# Side-chain substitutions at a nanobody interface with SpoVG

The starting design was a 122-residue nanobody that set its second and third binding loops, CDR2 and CDR3, against the septation protein SpoVG from an unclassified member of the Elusimicrobiota. All structures were modelled, so every binding effect described here is a prediction, not a measurement.

Target sequence: MEITEVRITPRPEEKLKAYVDITLDSCFVVHNIRIVKLEKGLRVFMPARKKEDGTYKEIAHPITSDFRKRLEEKILAAYETKSKEIA

Starting nanobody: QVQLQESGGGLVQAGGSLRLSCAASGNISDNYPAGWYRQAPGKERELVAGIESYGLTEYADSVKGRFTISRDNAKNTVYLQMNSLKPEDTAVYYCAVIDLSGGDPNEIKEYWGQGTQVTVSS

Residues are numbered sequentially along each chain, without an antibody scheme. In CDR2, Glu52 formed salt bridges with target Arg43 and Arg68, while Tyr54 and Leu56 lay along the target loop around Pro62. In CDR3, Ile98, Leu100 and Ile108 gathered around target Phe45, on a strand. Binder Glu110 and framework Trp112 met the target loop carrying Glu39 and Lys40.

Each mutant was built on, and compared with, the best design so far, called the incumbent. Mutations always refer to the binder.

## The loops around target Phe45

For Leu100 to Ile, in CDR3, the predicted effect on binding was neutral. Leucine had rested against target Phe45, whereas isoleucine only grazed Phe45 and Tyr56. The two isomers are similarly hydrophobic, which may explain the tolerance. The starting design remained the incumbent.

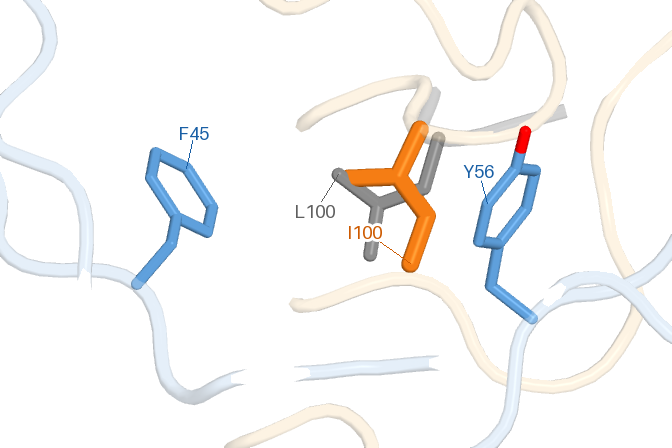
Leu100 to Ile beside target Phe45 and Tyr56, with the old side chain gray, the new one orange and target residues blue. Throughout, dashed lines are the polar contacts of just the one model drawn; some don't hold up in repeat predictions, and the text doesn't count them.

What Gly102 to Ala and Glu110 to Pro did together in CDR3 was to lower predicted affinity, and the mutant could not be placed reliably. Gly102 had no steady contact, but Glu110 had touched target Leu38 and hydrogen-bonded to the Glu39 backbone. Proline restricts the main chain and has no polar side chain, although the alanine may also have contributed. Neither was kept.

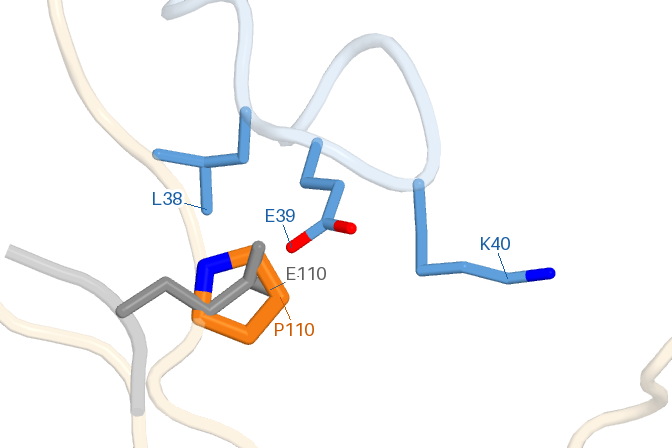
Glu110 to Pro, superposed on the earlier pose, near target Leu38, Glu39 and Lys40.

The consequence of Asp30 to Ser and Tyr32 to Asn in CDR1, combined with Leu100 to Ile, was stronger predicted binding. Neither CDR1 position held a steady contact before or after. Ile100 lay against target Phe45, and binder Glu58 gained contact with target Ser65. Since Ile100 alone had been neutral, CDR1 probably contributed, though the contacts did not show how. This mutant became the incumbent.

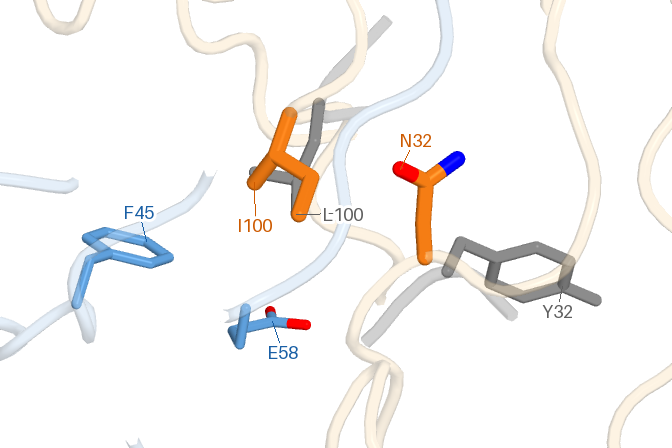
Leu100 to Ile and Tyr32 to Asn, with target Phe45 and Glu58.

Put simply, Ser101 to Leu in CDR3 left the binder predicted to hold about as tightly as before. Serine had skimmed target Gly54 and Tyr56, while leucine settled against the Tyr56 ring. CDR1 gained contacts, but binder Glu58 and Pro105 lost some, perhaps cancelling the benefit. The incumbent stood.

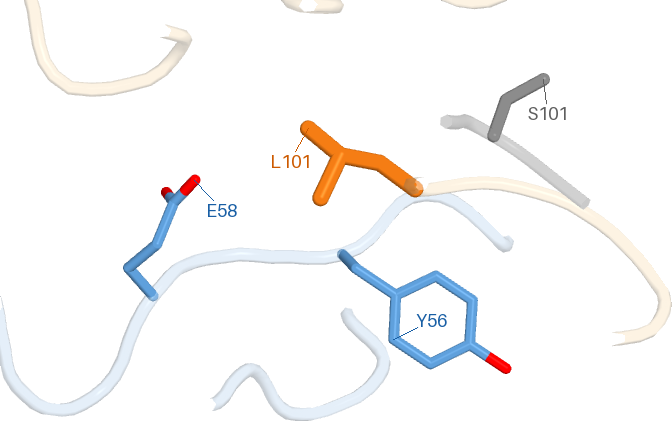
Ser101 to Leu, with target Tyr56 and Glu58.

## CDR2 and the target's arginines

For Glu52 to Asp, Ser53 to Gly and Glu58 to Gln, the predicted effect was strongly unfavorable, with no dependable pose. Binder Glu52 and Glu58 had both formed salt bridges with target Arg68, Glu52 also with Arg43, and Ser53 had hydrogen-bonded to the target's own Glu58. Shortening one acid, neutralizing the other and removing the hydroxyl plausibly dismantled this network. All were discarded.

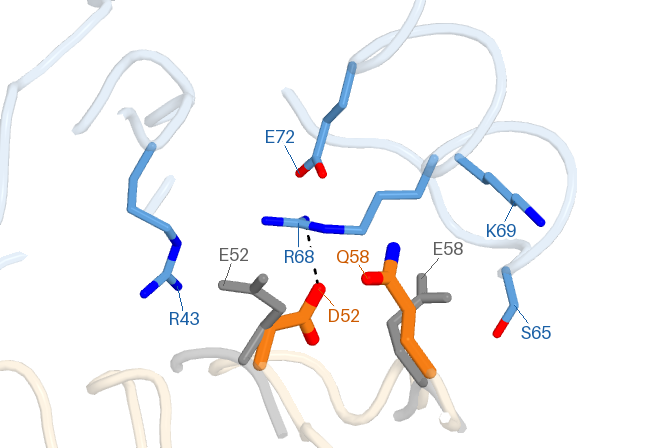
Glu58 to Gln and Glu52 to Asp, with target Arg43, Ser65, Arg68, Lys69 and Glu72.

Changing Leu56 to Ile lowered predicted affinity and left the binder's placement uncertain. Leucine had fitted against target Pro62, Ile63, Thr64, Ser65 and Arg68, where a loop meets a helix. Isoleucine branches closer to the backbone, so this site probably required a particular shape as well as hydrophobicity. Leucine was retained.

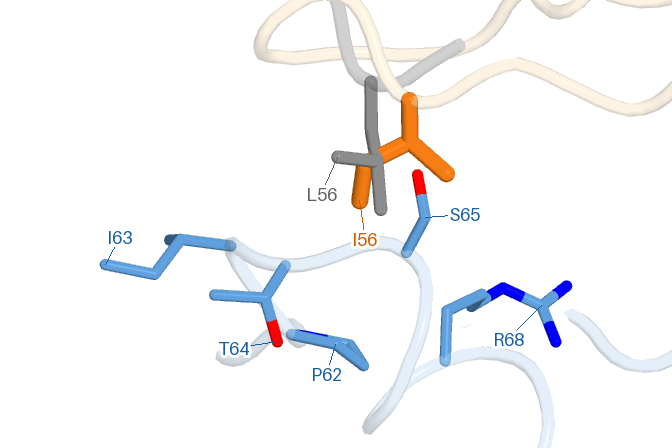
Leu56 to Ile, with target Pro62 through Ser65 and Arg68.

Glu52 to Trp, paired with Ser101 to Leu, strengthened predicted binding. The pose shifted, and the salt bridges at position 52 gave way to an indole ring lying against target Arg43, Phe45 and Arg68. Binder Glu58 picked up the bridge to Arg43, and Leu101 again met target Tyr56. Because Leu101 alone had been neutral, tryptophan was the likelier cause; its broad face suits both aromatic and arginine side chains. Both mutations entered the incumbent.

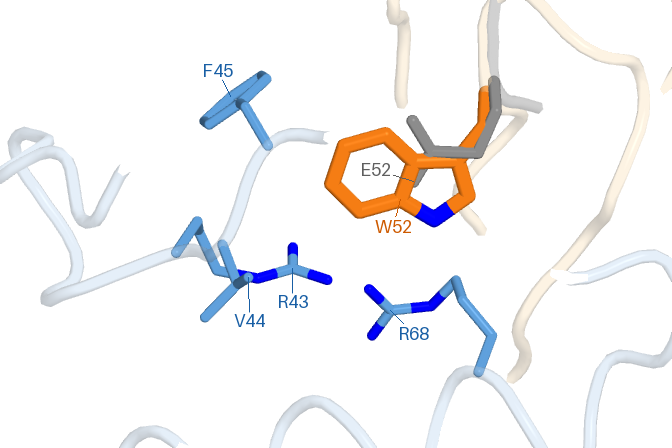
Glu52 to Trp, with target Arg43, Val44, Phe45 and Arg68.

With Trp52 to Tyr and Ile100 to Leu, the binder was predicted to hold far less tightly, and no reliable pose emerged. Trp52 had spanned target Phe45 and the arginines, while Ile100 had touched Arg34 and Phe45. The earlier tolerance at position 100 pointed tentatively to the smaller ring at position 52. Neither mutation was carried forward.

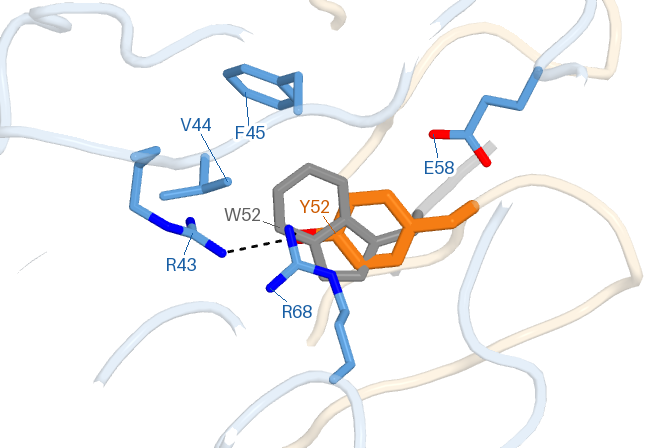
Trp52 to Tyr, with target Arg43, Val44, Phe45, Glu58 and Arg68.

For Trp52 to Tyr with Glu110 to His, the predicted effect was also strongly unfavorable, and the complex could not be modelled with confidence. This mutant replaced both the indole in CDR2 and the CDR3 acid that had met target Leu38 and Glu39. Either loss could have been responsible, and the incumbent was unchanged.

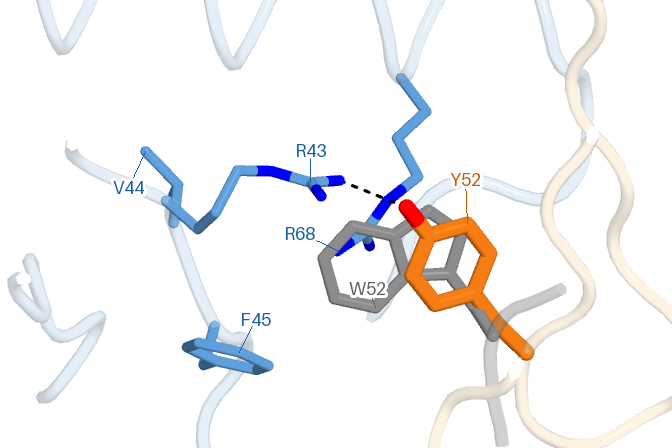
Trp52 to Tyr, with target Arg43 through Phe45 and Arg68.

## The flanks of CDR3 and the central strands

Together, Gly102 to Gln and Glu110 to Tyr lowered predicted affinity. Gln102 reached target Tyr56, which glycine had not steadily touched. Tyr110 kept contact with target Leu38 and Glu39 and removed a close pairing of negative charges, but it lost the hydrogen bond to the Glu39 backbone. That bond may have mattered more than the repulsion, although binder Tyr54 also left target Pro62. The mutant was set aside.

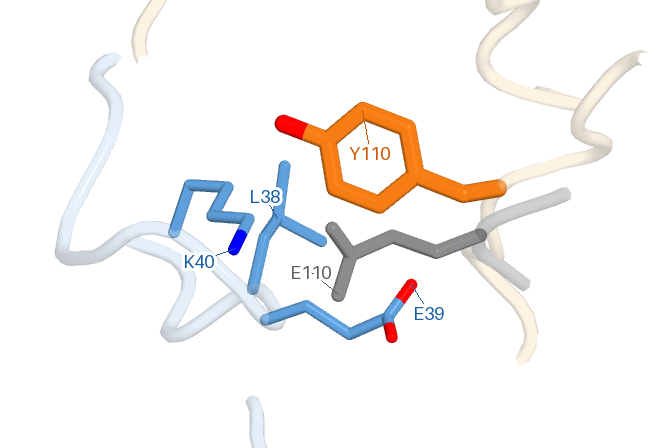
Glu110 to Tyr, with target Leu38, Glu39 and Lys40.

The consequence of Ser53 to Asp in CDR2 and Pro105 to Glu in CDR3 was weaker predicted binding. Asp53 hydrogen-bonded to the backbone of target Glu58 but sat near its negative charge. Glu105 exchanged proline's backbone bond to target Arg34 for bonds to the backbone of Glu14 through Leu16, close to the acidic Glu13. Binder Tyr54 lost much of its packing. Charge repulsion may have outweighed the new bonds, and neither acid was kept.

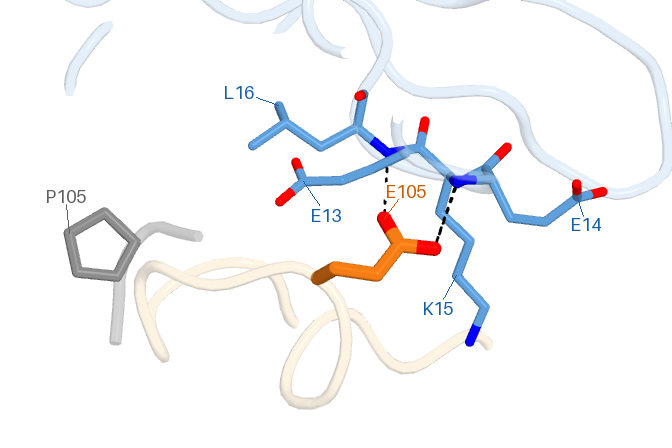
Pro105 to Glu beside target Glu13 through Leu16, with the earlier binder superposed on the new pose.

Put simply, Pro33 to Leu in CDR1 made the binder hold more tightly in the prediction. Proline had rested on target Phe45, yet leucine only brushed Phe45 and Arg43. Elsewhere, binder Ile100 reached target Val36, Gly103 formed a backbone bond with target Tyr56, and Trp52 left Arg43. The benefit was possibly indirect, with the loops resettling once proline's constraint was removed. This became the incumbent.

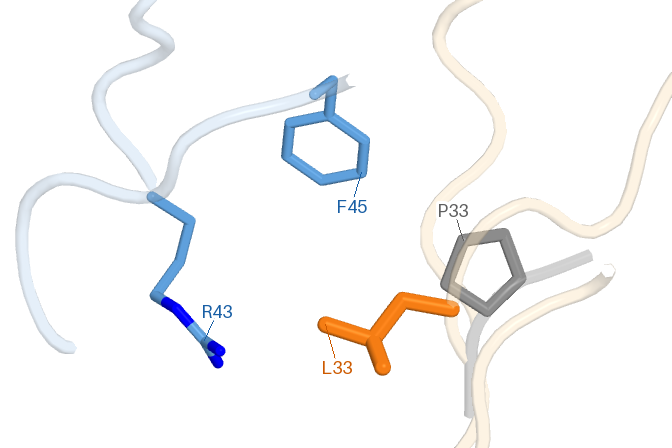
Pro33 to Leu, with target Arg43 and Phe45.

For Trp52 to Tyr alone, the predicted effect was strongly unfavorable. Tyrosine hydrogen-bonded to target Arg43 and Arg68 and still lay against Arg68, but it lost tryptophan's contact with Phe45. Binder Tyr54, Ile100 and Gly103 also lost contacts. The new polar bonds apparently could not replace the larger ring, which was consistent with both earlier Tyr52 mutants. Tryptophan stayed.

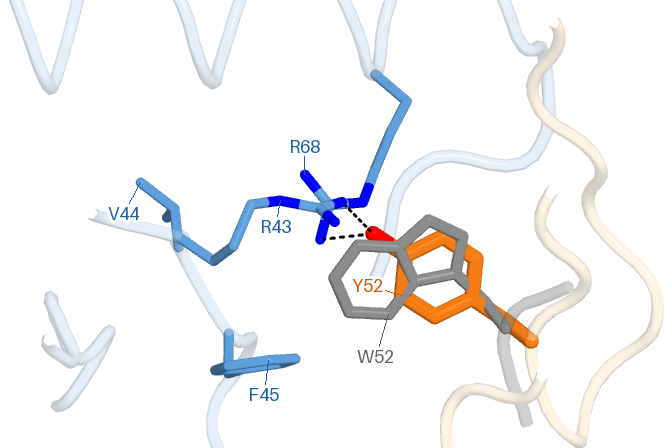
Trp52 to Tyr, with target Arg43, Val44, Phe45 and Arg68.

Shortening Ile98 to Val in CDR3 raised predicted affinity. Valine touched the same target residues, Leu38 and Phe45. Framework Trp112 gained contact with target Lys40, while the recent contacts of Ile100 with Val36 and Gly103 with Tyr56 lapsed. A smaller hydrophobic group may have seated more easily, but the contacts offered no clear explanation. Val98 joined the incumbent.

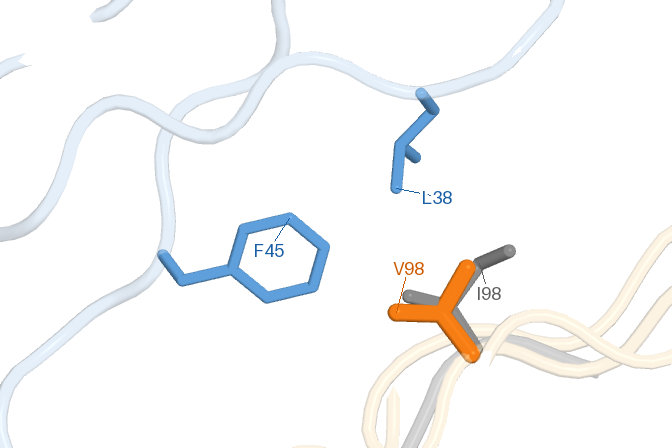
Ile98 to Val, with target Leu38 and Phe45.

Val98 to Asp with Gly102 to Lys weakened predicted binding. Aspartate lost target Leu38 and scarcely reached Phe45, as might be expected of a charge facing a nonpolar patch. Lys102 lay against target Tyr56 and moved its backbone hydrogen bond from that residue to Arg34. Binder Glu58 also lost its bridge to target Arg68. The two mutations could not be judged separately, and both were dropped.

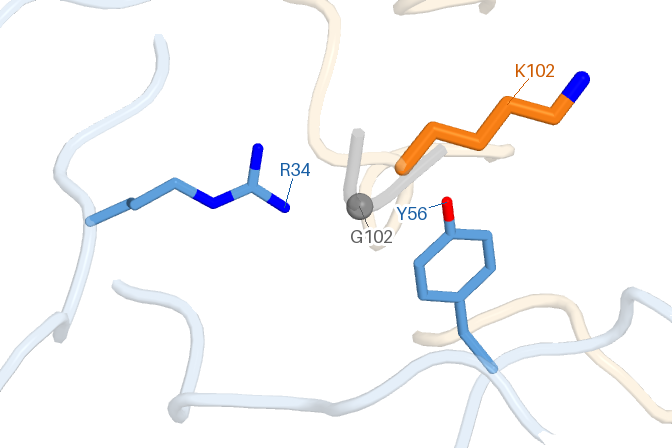
Gly102 to Lys, with target Arg34 and Tyr56.

## Around the rim of the site

With Leu33 to Lys in CDR1 and Leu56 to Phe in CDR2, the binder was predicted to hold far less tightly and had no trustworthy pose. Lysine introduced a charge where leucine had by then settled against target Phe45. Phenylalanine put a bulky ring where the other leucine had fitted between target Pro62 and Arg68. Either could have disrupted the fit, and the incumbent stood.

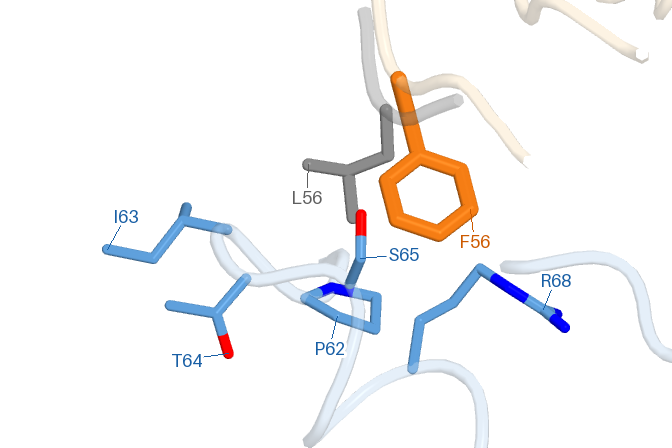
Leu56 to Phe, superposed on the earlier pose, with target Pro62 through Ser65 and Arg68.

For Glu110 to Gln in CDR3, the predicted effect was strongly unfavorable. Glutamine preserved the hydrogen bond to the backbone of target Glu39 and removed the like-charge pairing, but no longer packed against Leu38 or Glu39. Binder Tyr54, Glu58 and Trp112 lost contacts as well. The hydrogen bond was therefore insufficient on its own, and why the acid was preferred beside another acid remained unclear. Glutamate was retained.

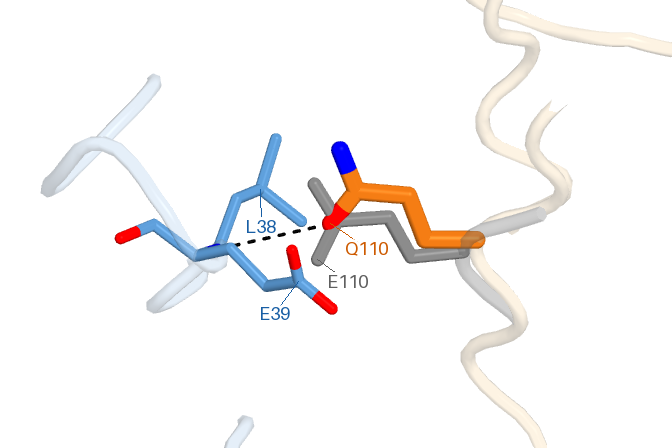
Glu110 to Gln, with target Leu38 and Glu39.

What Gly102 to Tyr and Asn106 to Asp did in CDR3 was to raise predicted affinity. Tyr102 kept glycine's backbone bond to target Tyr56, added one to the Met46 backbone, and laid its ring against Arg34, Ala48 and Tyr56. Asn106 had hardly reached target Glu13, whereas Asp106 formed a salt bridge with Arg34 and a hydrogen bond with Tyr19. Both made chemically complementary contacts, so neither could be credited alone. The mutant became the incumbent.

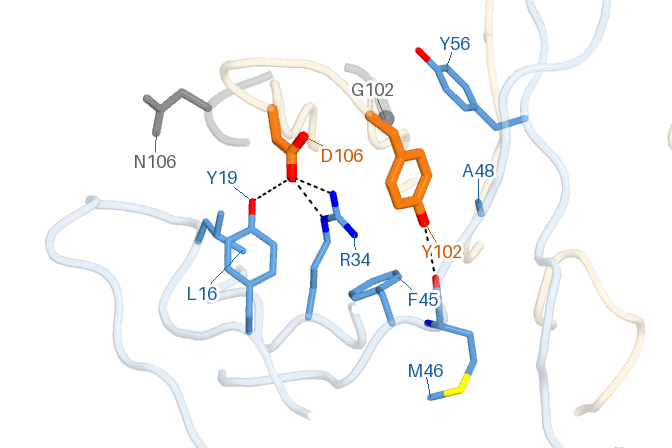
Gly102 to Tyr and Asn106 to Asp, with target residues including Tyr19, Arg34, Met46, Ala48 and Tyr56.

The consequence of Tyr54 to Ile in CDR2, with Leu101 to Asp and Glu110 to Trp in CDR3, was much weaker predicted binding and an unresolved pose. Tyr54 had covered target Met46, Glu58, His61 and Pro62, a surface isoleucine was unlikely to span. Leu101 had only grazed target Tyr56, but Glu110 had already proved sensitive to replacement. No single cause could be assigned, and none of the mutations was kept.

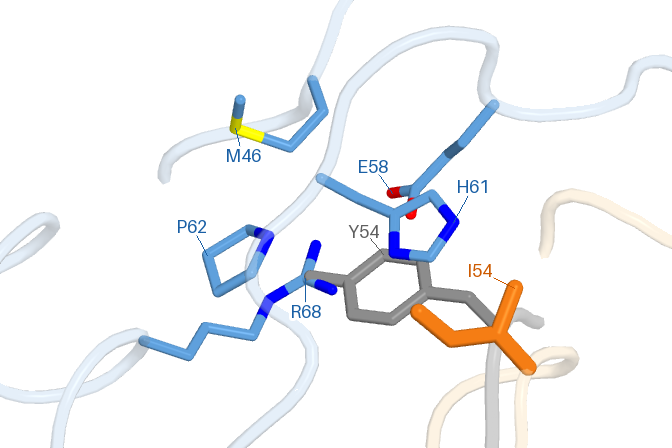
Tyr54 to Ile, with target Met46, Glu58, His61, Pro62 and Arg68.

## What SpoVG asks of a binder

The best design carried Ser30, Asn32, Leu33, Trp52, Val98, Ile100, Leu101, Tyr102 and Asp106 in place of the starting residues. It was predicted to bind far better than the starting design, and its interface was modelled with confidence.

Final nanobody: QVQLQESGGGLVQAGGSLRLSCAASGNISSNNLAGWYRQAPGKERELVAGIWSYGLTEYADSVKGRFTISRDNAKNTVYLQMNSLKPEDTAVYYCAVVDILYGDPDEIKEYWGQGTQVTVSS

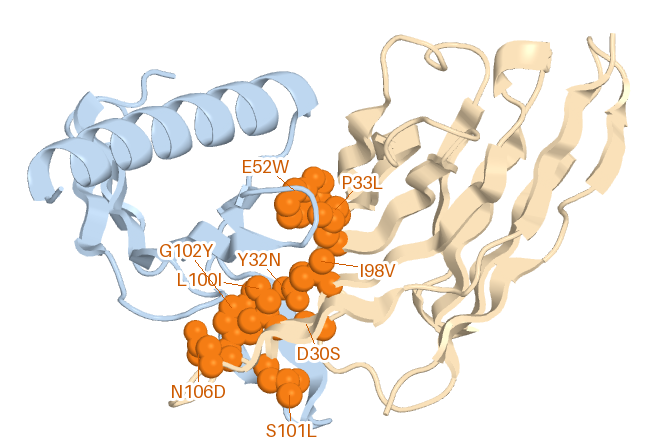
The final complex, with the target pale blue, the binder pale orange and side chains that differ from the start shown as orange spheres.

The predictions favored nonpolar cover for target Phe45, supplied by binder Leu33, Trp52, Val98 and Ile100, with Asn32 alongside. Position 52 did best with an indole reaching both Phe45 and Arg68, and position 98 with a small branched side chain. The target loop around Pro62 was matched by an aromatic ring at binder position 54 and by leucine at 56.

Around this core, the favored design placed acids opposite the target's arginines: binder Glu58 against Arg43 and Arg68, and Asp106 against Arg34. Tyr102 covered the neighboring strands, Ser53 hydrogen-bonded to target Glu58, and Glu110 held the loop at target Leu38 and Glu39.

The clearest changes to avoid were tyrosine at binder position 52, isoleucine at 56 and glutamine at 110, each predicted to weaken binding on its own. Combined mutants argued more tentatively against other replacements of Glu110, charges beside target Phe45, and new acids near target Glu13 and Glu58.